A binder for this site had to cover aromatic and aliphatic side chains while also accommodating the amides and charged groups around them, which are costly to strip of water. The site spanned helix, strand and loop residues of the target, a predicted SnoaL-like aldol condensation-catalyzing enzyme from Streptomyces, and the binder was a nanobody. Nothing was measured: all structures and outcomes described here were computed.

Target sequence: MSSHQVHFVSEYLETVWNQGQTDLADKYLAADLIQHNPNLPDGREPLVEFIKGFRKQLPDARFEIKRAASSGELVFVHTHFRATATDRGSVVVEIFRLEGGLIVEHWDVRDEIPETTVSGHDVV

Starting nanobody: QVQLVESGGGLVQPGGSLRLSCAASGFLPSNTAMAWFRQAPGKEREGVSWLFDFLRATTYVDSVKDRFTISRHNANNTVYLQMNMLKPEDTAIYYCAAQDFVKGLFTPENADYWGQGTQVTVSS

Predicted structure:
């Protein structure tokens, strides 16, 4: 059950964001998606328009999933985002609520990846 | 009524450094892309560096990669271009620009706002 939810969200990120197959967005996203990212309005349609712009601006960009877990209706995904193949990138935690087999609500948190850490371990 | 004002241009010897500033006044939505373009004598305006702060992402044209760094200072709404290891071929008027990210690839033709430009001259 929880691995199915993680797989569904992972497939969404790969298919729609990494591969840019925005014509498949309705397989993953509810039309009235509730959006908590401060840079986006609610709804699937404006998110799809954002992703189209994103793929044109950053054709080599990728989200790499590092860790994921589910709890109830929520899926938490820890990702390494790179704008280009050589970019140090950023860390993003994506949070999705699933209902009726679709993503109905989304949150995220982003931060920079520092060149070094006190422990010597990467943040991703 | 958004205004973009560049500063920091000047004359510098090859191998030297300059830091350009782009001060924005007026309202820019948080999902606005910022960029530096340049125009050398007799050439078309070309992209140099792009900042997608809402994605924690930056990109650069290959010729300036590892020499130039774009950044933003949130407290004063200013975008910077740190230019190191300057070469004569970097001689140009440098322009700051802003674009609604969802318009797609950020080119001179689809920028929403432009600054007046600041001259950078790298003399041999």
């Amino acid at each position: 059950m929880s691995s199915h939810q993680v797989h569904f969200v992972s497939e969404y990120l790969e298919t729609v964001w990494n591969q840019g197959q925005t014509d498949l967005a309705d397989k993953y996203l509810a039309a009235d998606l509730i959006q908590h990212n401060p840079n986006l309005p609610d709804g699937r349609e404006p998110l799809v328009e954002f992703i189209k712009g994103f793929r044109k601006q950053l054709p080599d960009a990728r989200f790499e999933i590092k860790r994921a877990a589910s709890s109830g209706e929520l899926v938490f995904v820890h990702t390494h985002f790179r704008a280009t193949a050589t970019d140090r990138g950023s860390v993003v935690v994506e949070i999705f609520r699933l209902e009726g087999g679709l993503i109905v609500e989304h949150w995220d948190v982003r931060d920079e990846i520092p060149e070094t850490t006190v422990s010597g371990h990467d943040v991703v | 009524q958004v205004q973009l004002v560049e500063s920091g241009g000047g004359l510098v010897q090859p191998g030297g450094s300059l830091r350009l500033s782009c001060a924005a006044s007026g309202f820019l939505p948080s999902n606005t892309a910022m960029a530096w373009f340049r125009q050398a004598p007799g050439k078309e305006r070309e992209g140099v560096s792009w900042l997608f702060d809402f994605l924690r992402a930056t990109t650069y044209v290959d010729s300036v990669k590892d020499r130039f760094t774009i950044s933003r200072h949130n407290a004063n709404n200013t975008v910077y271009l740190q230019m190191n290891m300057l070469k004569p071929e970097d001689t140009a008027i440098y322009y700051c620009a802003a674009q609604d990210f969802v318009k797609g690839l950020f080119t001179p033709e689809n920028a929403d706002y432009w600054g007046q430009g600041t001259q950078v001259t790298v003399s041999s």

Residues are numbered sequentially along each chain, without an antibody numbering scheme. Each variant was compared with the parent, meaning the best design up to that point.

## Variant 1: R56L, F101W, V102L and L105D

Introducing R56L in CDR2 and F101W, V102L and L105D in CDR3 raised the predicted affinity. Binder Arg56 had formed a salt bridge with target Glu112 and rested on Arg110; leucine lay across both, plus Ser90 and Asp111. Binder Trp101 and Leu102 stayed against target Phe50, although the tryptophan lost its predecessor's other helix contacts, and Asp105 remained peripheral. Some hydrogen bonds to target Gln57 also disappeared, so the contacts did not readily explain the gain. All four mutations were carried forward, with none individually credited.

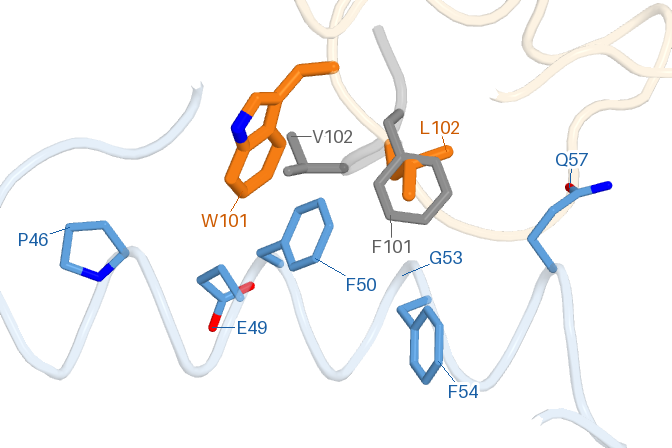
F101W and V102L near target Phe50, Gly53, Phe54 and Gln57, with old side chains gray, new ones orange and target residues blue. Dashes in these pictures mark polar contacts in a single prediction; the discussion ignores those that don't recur across predictions.

## Variant 2: L56A

Predicted affinity with L56A was severely compromised, and the parent was kept. Binder Leu56 had covered the target's strand residues Ser90, Arg110, Asp111 and Glu112, whereas alanine only grazed the first two. Even charged residues offer methylene groups for packing, and a lone methyl was probably too short to use them.

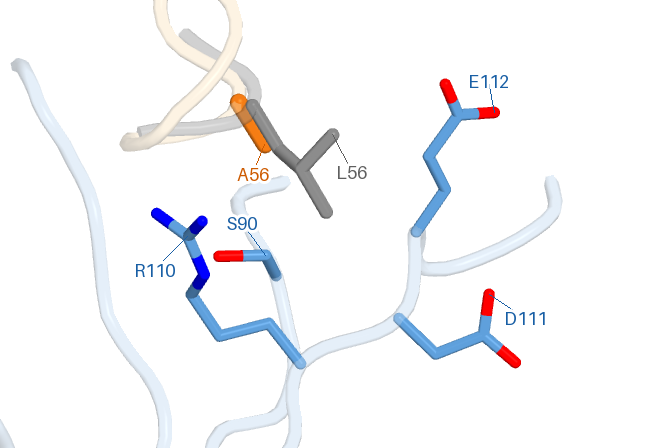
L56A beside target Ser90, Arg110, Asp111 and Glu112.

## Variant 3: G104Y

G104Y in CDR3 was predicted to give a worse binder and was dropped. The glycine had made only marginal contact with target Gly53, and tyrosine merely brushed Gly53, Lys56 and Gln57. The loop may have paid for accommodating a large ring without gaining firm packing or a hydrogen bond in return.

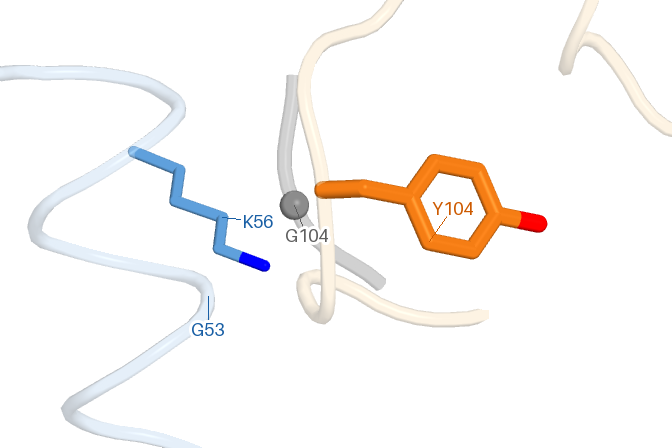
G104Y near target Gly53 and Lys56.

## Variant 4: N31T and A33V

Introducing N31T and A33V into CDR1 raised the modelled affinity, and both joined the parent. Binder Asn31 had hydrogen-bonded to the backbone of target Asn39; threonine instead sat against Phe50, while the new valine just reached Gln57. Binder Leu55 regained target Phe50, Trp101 bonded to its backbone, and binder Gln99 bonded to target Gln57, though some other contacts lapsed. The pair may have helped by reseating the neighboring loops on the helix.

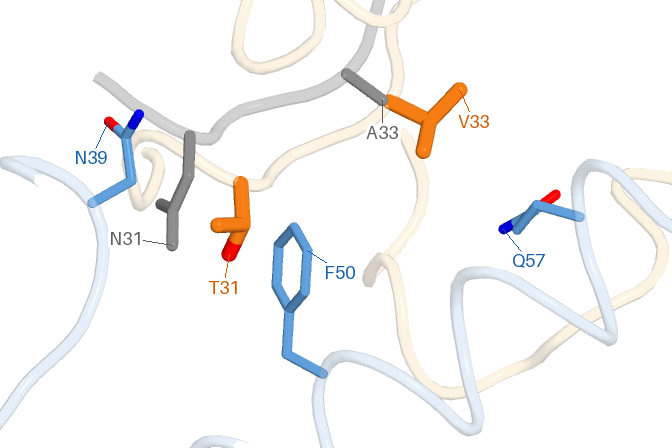
N31T and A33V with target Asn39, Phe50 and Gln57.

## Variant 5: F52L

With F52L in CDR2, computed affinity fell sharply, so the parent stood. Leucine still contacted target Gln57 and Leu58, as phenylalanine had. However, binder Gln99 and Trp101 lost their hydrogen bonds to target Gln57, and Trp101 also lost its bond to the Phe50 backbone. The flat ring therefore seemed to support the placement of CDR3 as well as making contacts of its own.

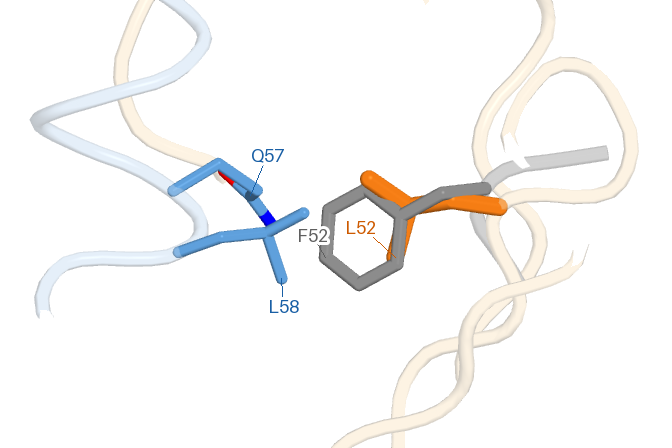
F52L beside target Gln57 and Leu58.

## Variant 6: S30G and L56W

S30G with L56W gave a much worse predicted binder and was not kept. Glycine removed the hydrogen bond from binder Ser30 to target Asn39. Tryptophan preserved the leucine's contacts with target Arg110 and Asp111 and added Glu112. Either the lost bond or the bulk of the indole could have been responsible; wider contact alone did not ensure a better design.

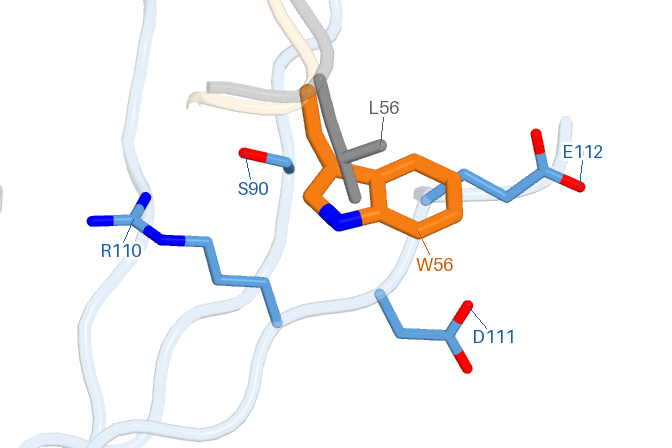
L56W against target Ser90, Arg110, Asp111 and Glu112.

## Variant 7: F52I and A57L

Introducing F52I and A57L into CDR2 greatly lowered the expected affinity, and both were discarded. In the parent, binder Phe52 rested on target Gln57 and Leu58, and binder Ala57 lay at the edge of target Phe81 and Ala83. The variant could not be placed reliably on the target, leaving no new contacts to interpret.

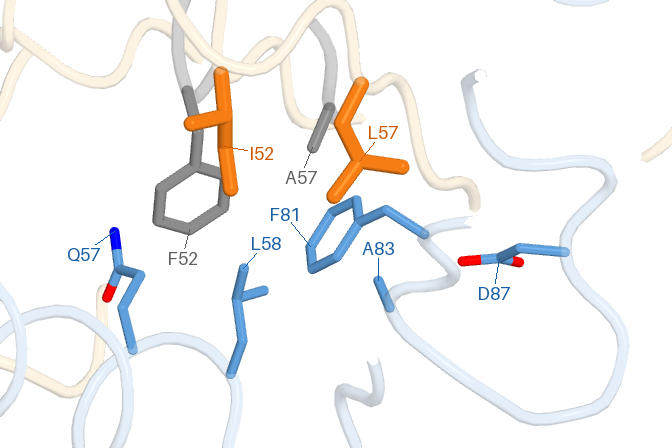
F52I and A57L with target Gln57, Leu58, Phe81 and Ala83.

## Variant 8: G104Y

Predicted affinity with G104Y improved this time, and the mutation was carried forward. Tyrosine kept the backbone hydrogen bond that glycine now made to target Gln57. It also lay along target Lys52, Gly53 and Lys56 and hydrogen-bonded to both the side chain and backbone of Glu49. Binder Trp101 gained target Leu58, while binder Gln99 lost its bond to Gln57.

A glycine in a helix leaves an open surface that can suit an aromatic ring. This variant differed from variant 3 only by N31T and A33V, which presumably positioned CDR3 to use that surface. A mutation's value can thus depend on its parent.

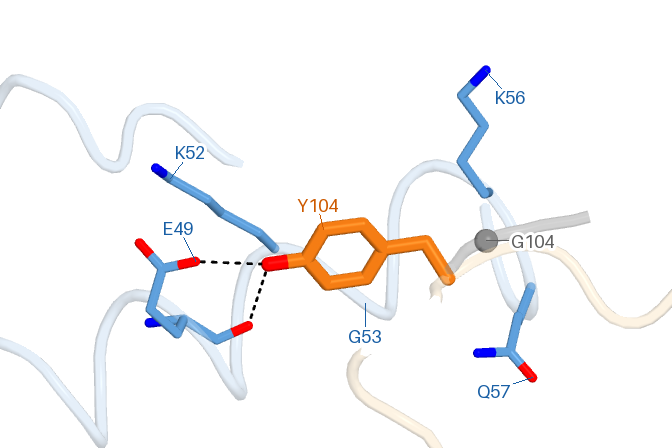
G104Y with target Glu49, Lys52, Gly53, Lys56 and Gln57.

## Variant 9: T31Y, L55M, L56Q and F106T

T31Y, L55M, L56Q and F106T together were predicted to weaken binding greatly and were dropped. Binder Tyr31 lost the threonine's contact with target Phe50, and binder Tyr104 slipped off target Lys52 and Gly53. Methionine retained the leucine's aromatic partners, glutamine traded target Ser90 for a bond to the Asp111 backbone, and binder position 106 stayed marginal. Poorer helix packing was a plausible cause, though no mutation was isolated.

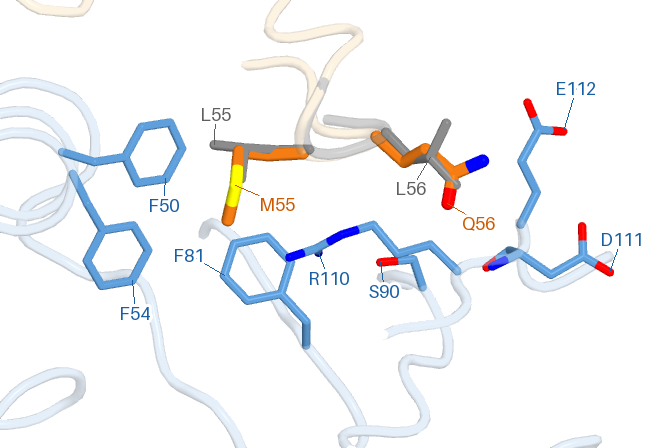
L55M and L56Q among target Phe50, Phe54, Phe81, Ser90, Arg110 and Asp111.

## Variant 10: T59N and W101Y

Introducing T59N and W101Y lowered the computed affinity steeply, leaving the parent in place. Binder Tyr101 added a hydrogen bond to the backbone of target Phe54 but lost the tryptophan's packing against that residue and Leu58. Binder position 59 went from slight contact to none that persisted. The extra polar bond apparently could not replace the lost nonpolar contact, although T59N may have contributed.

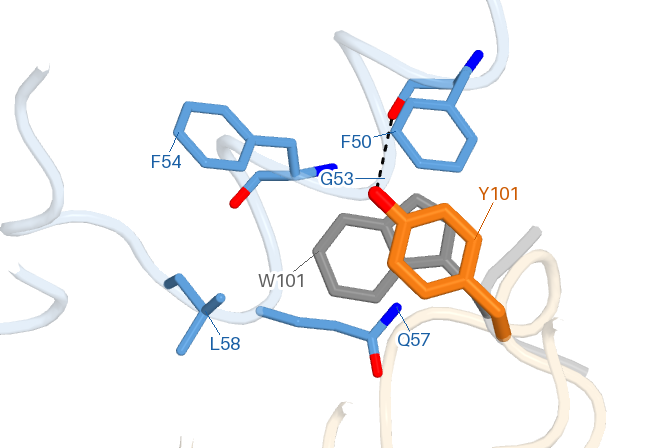
W101Y with target Phe50, Gly53, Phe54, Gln57 and Leu58.

## Variant 11: T31V and D105Y

Modelled affinity with T31V and D105Y was heavily compromised, and neither was kept. Binder Tyr105 settled on target Lys56 and Gln57, where aspartate had hardly engaged, but binder Val31 lost target Phe50 and the whole nanobody shifted. New contacts formed, including one to target Trp17, while the hydrogen bonds from binder Ser30 to target Asn39 and from Trp101 to the Phe50 backbone broke. The new pose seemed a poor exchange.

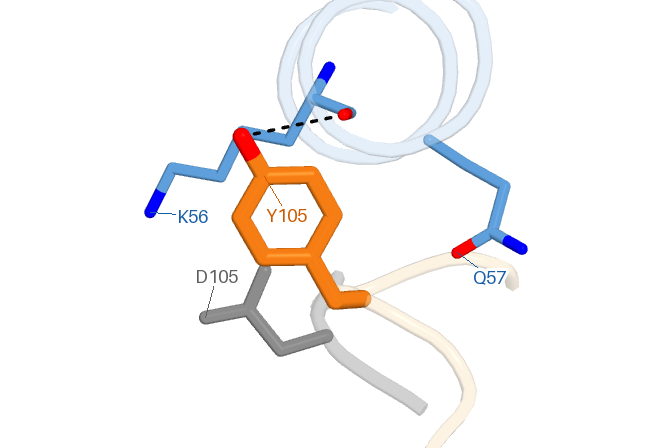
D105Y near target Lys56 and Gln57.

## Variant 12: L56R, D100N, W101F and Y104G

L56R, D100N, W101F and Y104G made a far weaker predicted binder, so the parent remained. Three of these restored starting residues. Arginine lost target Ser90 and Asp111, phenylalanine lost Leu58 and the bond to the Phe50 backbone, and glycine kept only the backbone bond to Gln57. Binder position 100 made no lasting contact in either form, suggesting that the reversions did most of the damage.

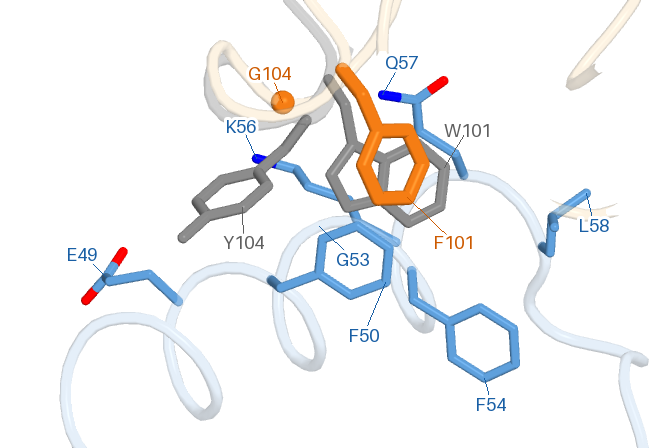
W101F and Y104G along target Glu49, Phe50, Gly53, Gln57 and Leu58.

## Variant 13: S30H and Y104F

Introducing S30H and Y104F sharply reduced the predicted affinity, and both were rejected. Lacking the hydroxyl, binder Phe104 made no hydrogen bonds to target Glu49 and retained only its packing with Lys56. The hydroxyl may therefore have held the ring in place. Histidine also lost the serine's bond to target Asn39, so the two effects could not be separated.

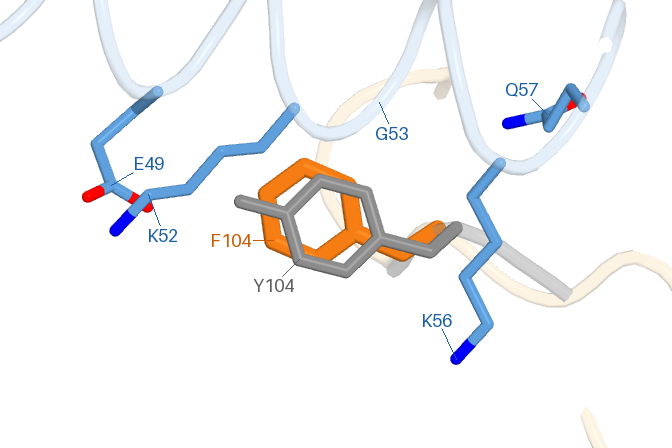
Y104F with target Glu49, Lys52, Gly53, Lys56 and Gln57.

## Variant 14: W101F

Expected affinity with W101F alone was much lower, and tryptophan stayed. Phenylalanine still touched target Phe50, Gly53, Phe54 and Gln57, but neither reached Leu58 nor bonded to the Phe50 backbone. Binder Leu102 also left target Glu49. This single mutation isolated the value of the indole, which probably came from combining a broad face with an NH donor.

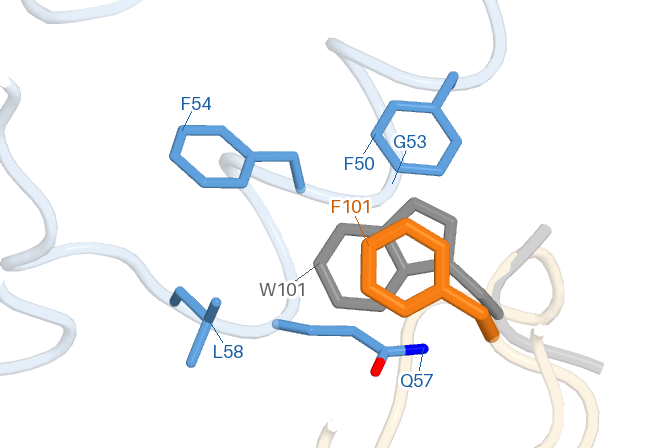
W101F beside target Phe50, Gly53, Phe54, Gln57 and Leu58.

## Variant 15: W101I and D105M

W101I with D105M was modelled as a much poorer binder and was set aside. Isoleucine kept only target Phe50 and Gln57, without the tryptophan's hydrogen bonds, while methionine skimmed Lys56 as aspartate had. Binder Tyr104 also lost target Lys52 and its bond to the Glu49 side chain. A small branched residue probably could not fill the indole's space.

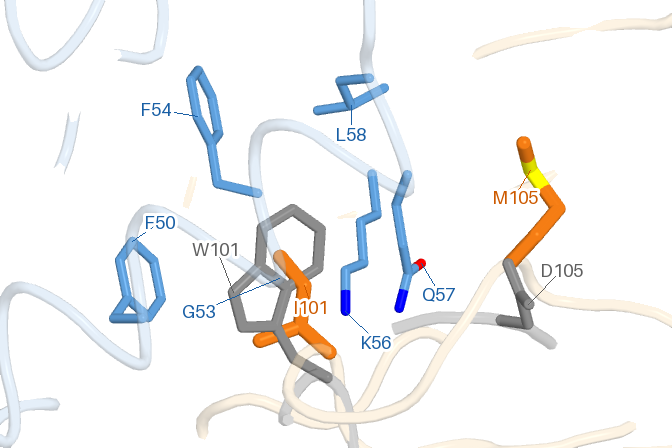
W101I and D105M near target Phe50, Phe54, Lys56, Gln57 and Leu58.

## Variant 16: F52Y, L56N, L102K and F106L

Introducing F52Y, L56N, L102K and F106L greatly lowered the modelled affinity, and none was retained. Binder Tyr52 kept target Gln57 and Leu58, and binder position 106 remained peripheral. Asparagine largely withdrew from the target strands, while lysine exchanged packing on target Glu49 for a backbone bond to Gln57, forming no salt bridge. Binder Trp101 and Tyr104 lost contacts too, so the penalty may have had several sources.

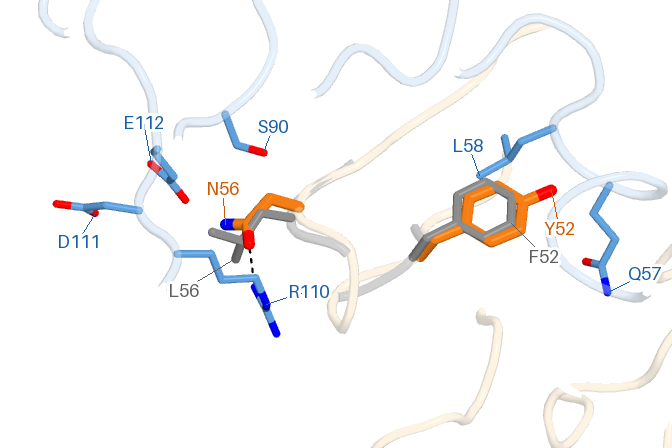
F52Y and L56N with target Gln57, Leu58, Ser90, Arg110 and Asp111.

## Variant 17: F52L

Predicted affinity with F52L, now in the parent carrying Tyr104, was again severely compromised, and phenylalanine was kept. Leucine held target Leu58 but lost Gln57. Binder Trp101 lost target Leu58 and its backbone bond to Gln57, and binder Tyr104 left target Lys52. As in variant 5, the ring appeared to brace CDR3.

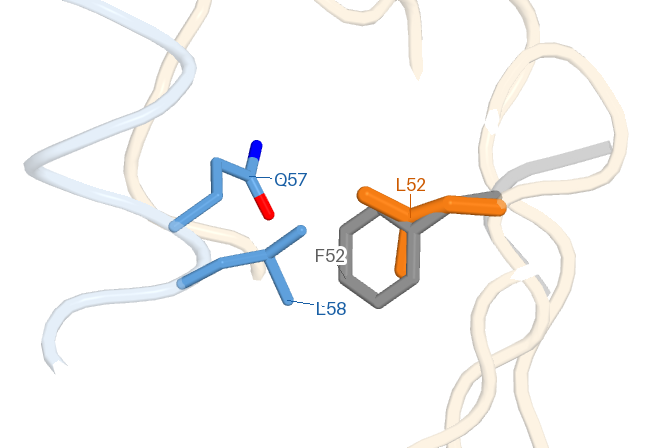
F52L next to target Gln57 and Leu58.

## What the predictions favored

Variant 8 was the best design, with a confidently modelled interface and a predicted affinity far above the start. It carried N31T, A33V, R56L, F101W, V102L, G104Y and L105D.

Final nanobody: QVQLVESGGGLVQPGGSLRLSCAASGFLPSTTVMAWFRQAPGKEREGVSWLFDFLLATTYVDSVKDRFTISRHNANNTVYLQMNMLKPEDTAIYYCAAQDWLKYDFTPENADYWGQGTQVTVSS

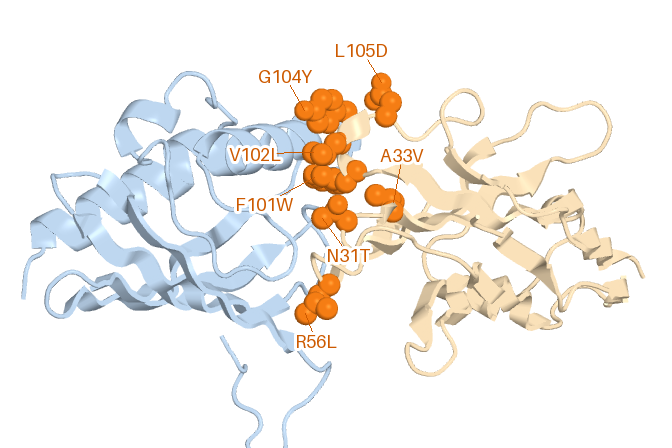
The final complex, with the target pale blue, the binder pale orange and side chains that differ from the start as orange spheres.

Against the target helix, the predictions favored aromatic side chains that could also donate hydrogen bonds: tryptophan at binder position 101, reaching from target Phe50 to Leu58, and tyrosine at 104, bonded to target Glu49. The tyrosine helped only once binder Thr31 and Val33 were present. In CDR2, they favored phenylalanine at 52 over target Gln57 and Leu58, and a medium-sized nonpolar leucine at 56 on the strands. Binder Ser30 bonded to target Asn39, and binder Thr31, Phe54 and Leu55 gathered around target Phe50, although none of these was tested alone.

The predictions disfavored shrinking binder positions 56 or 101 and replacing the ring at 52 with an aliphatic group. Combinations that removed the hydroxyls at 30, 31 or 104 also fared badly, as did those that bought new peripheral contacts at the expense of the fit on the helix.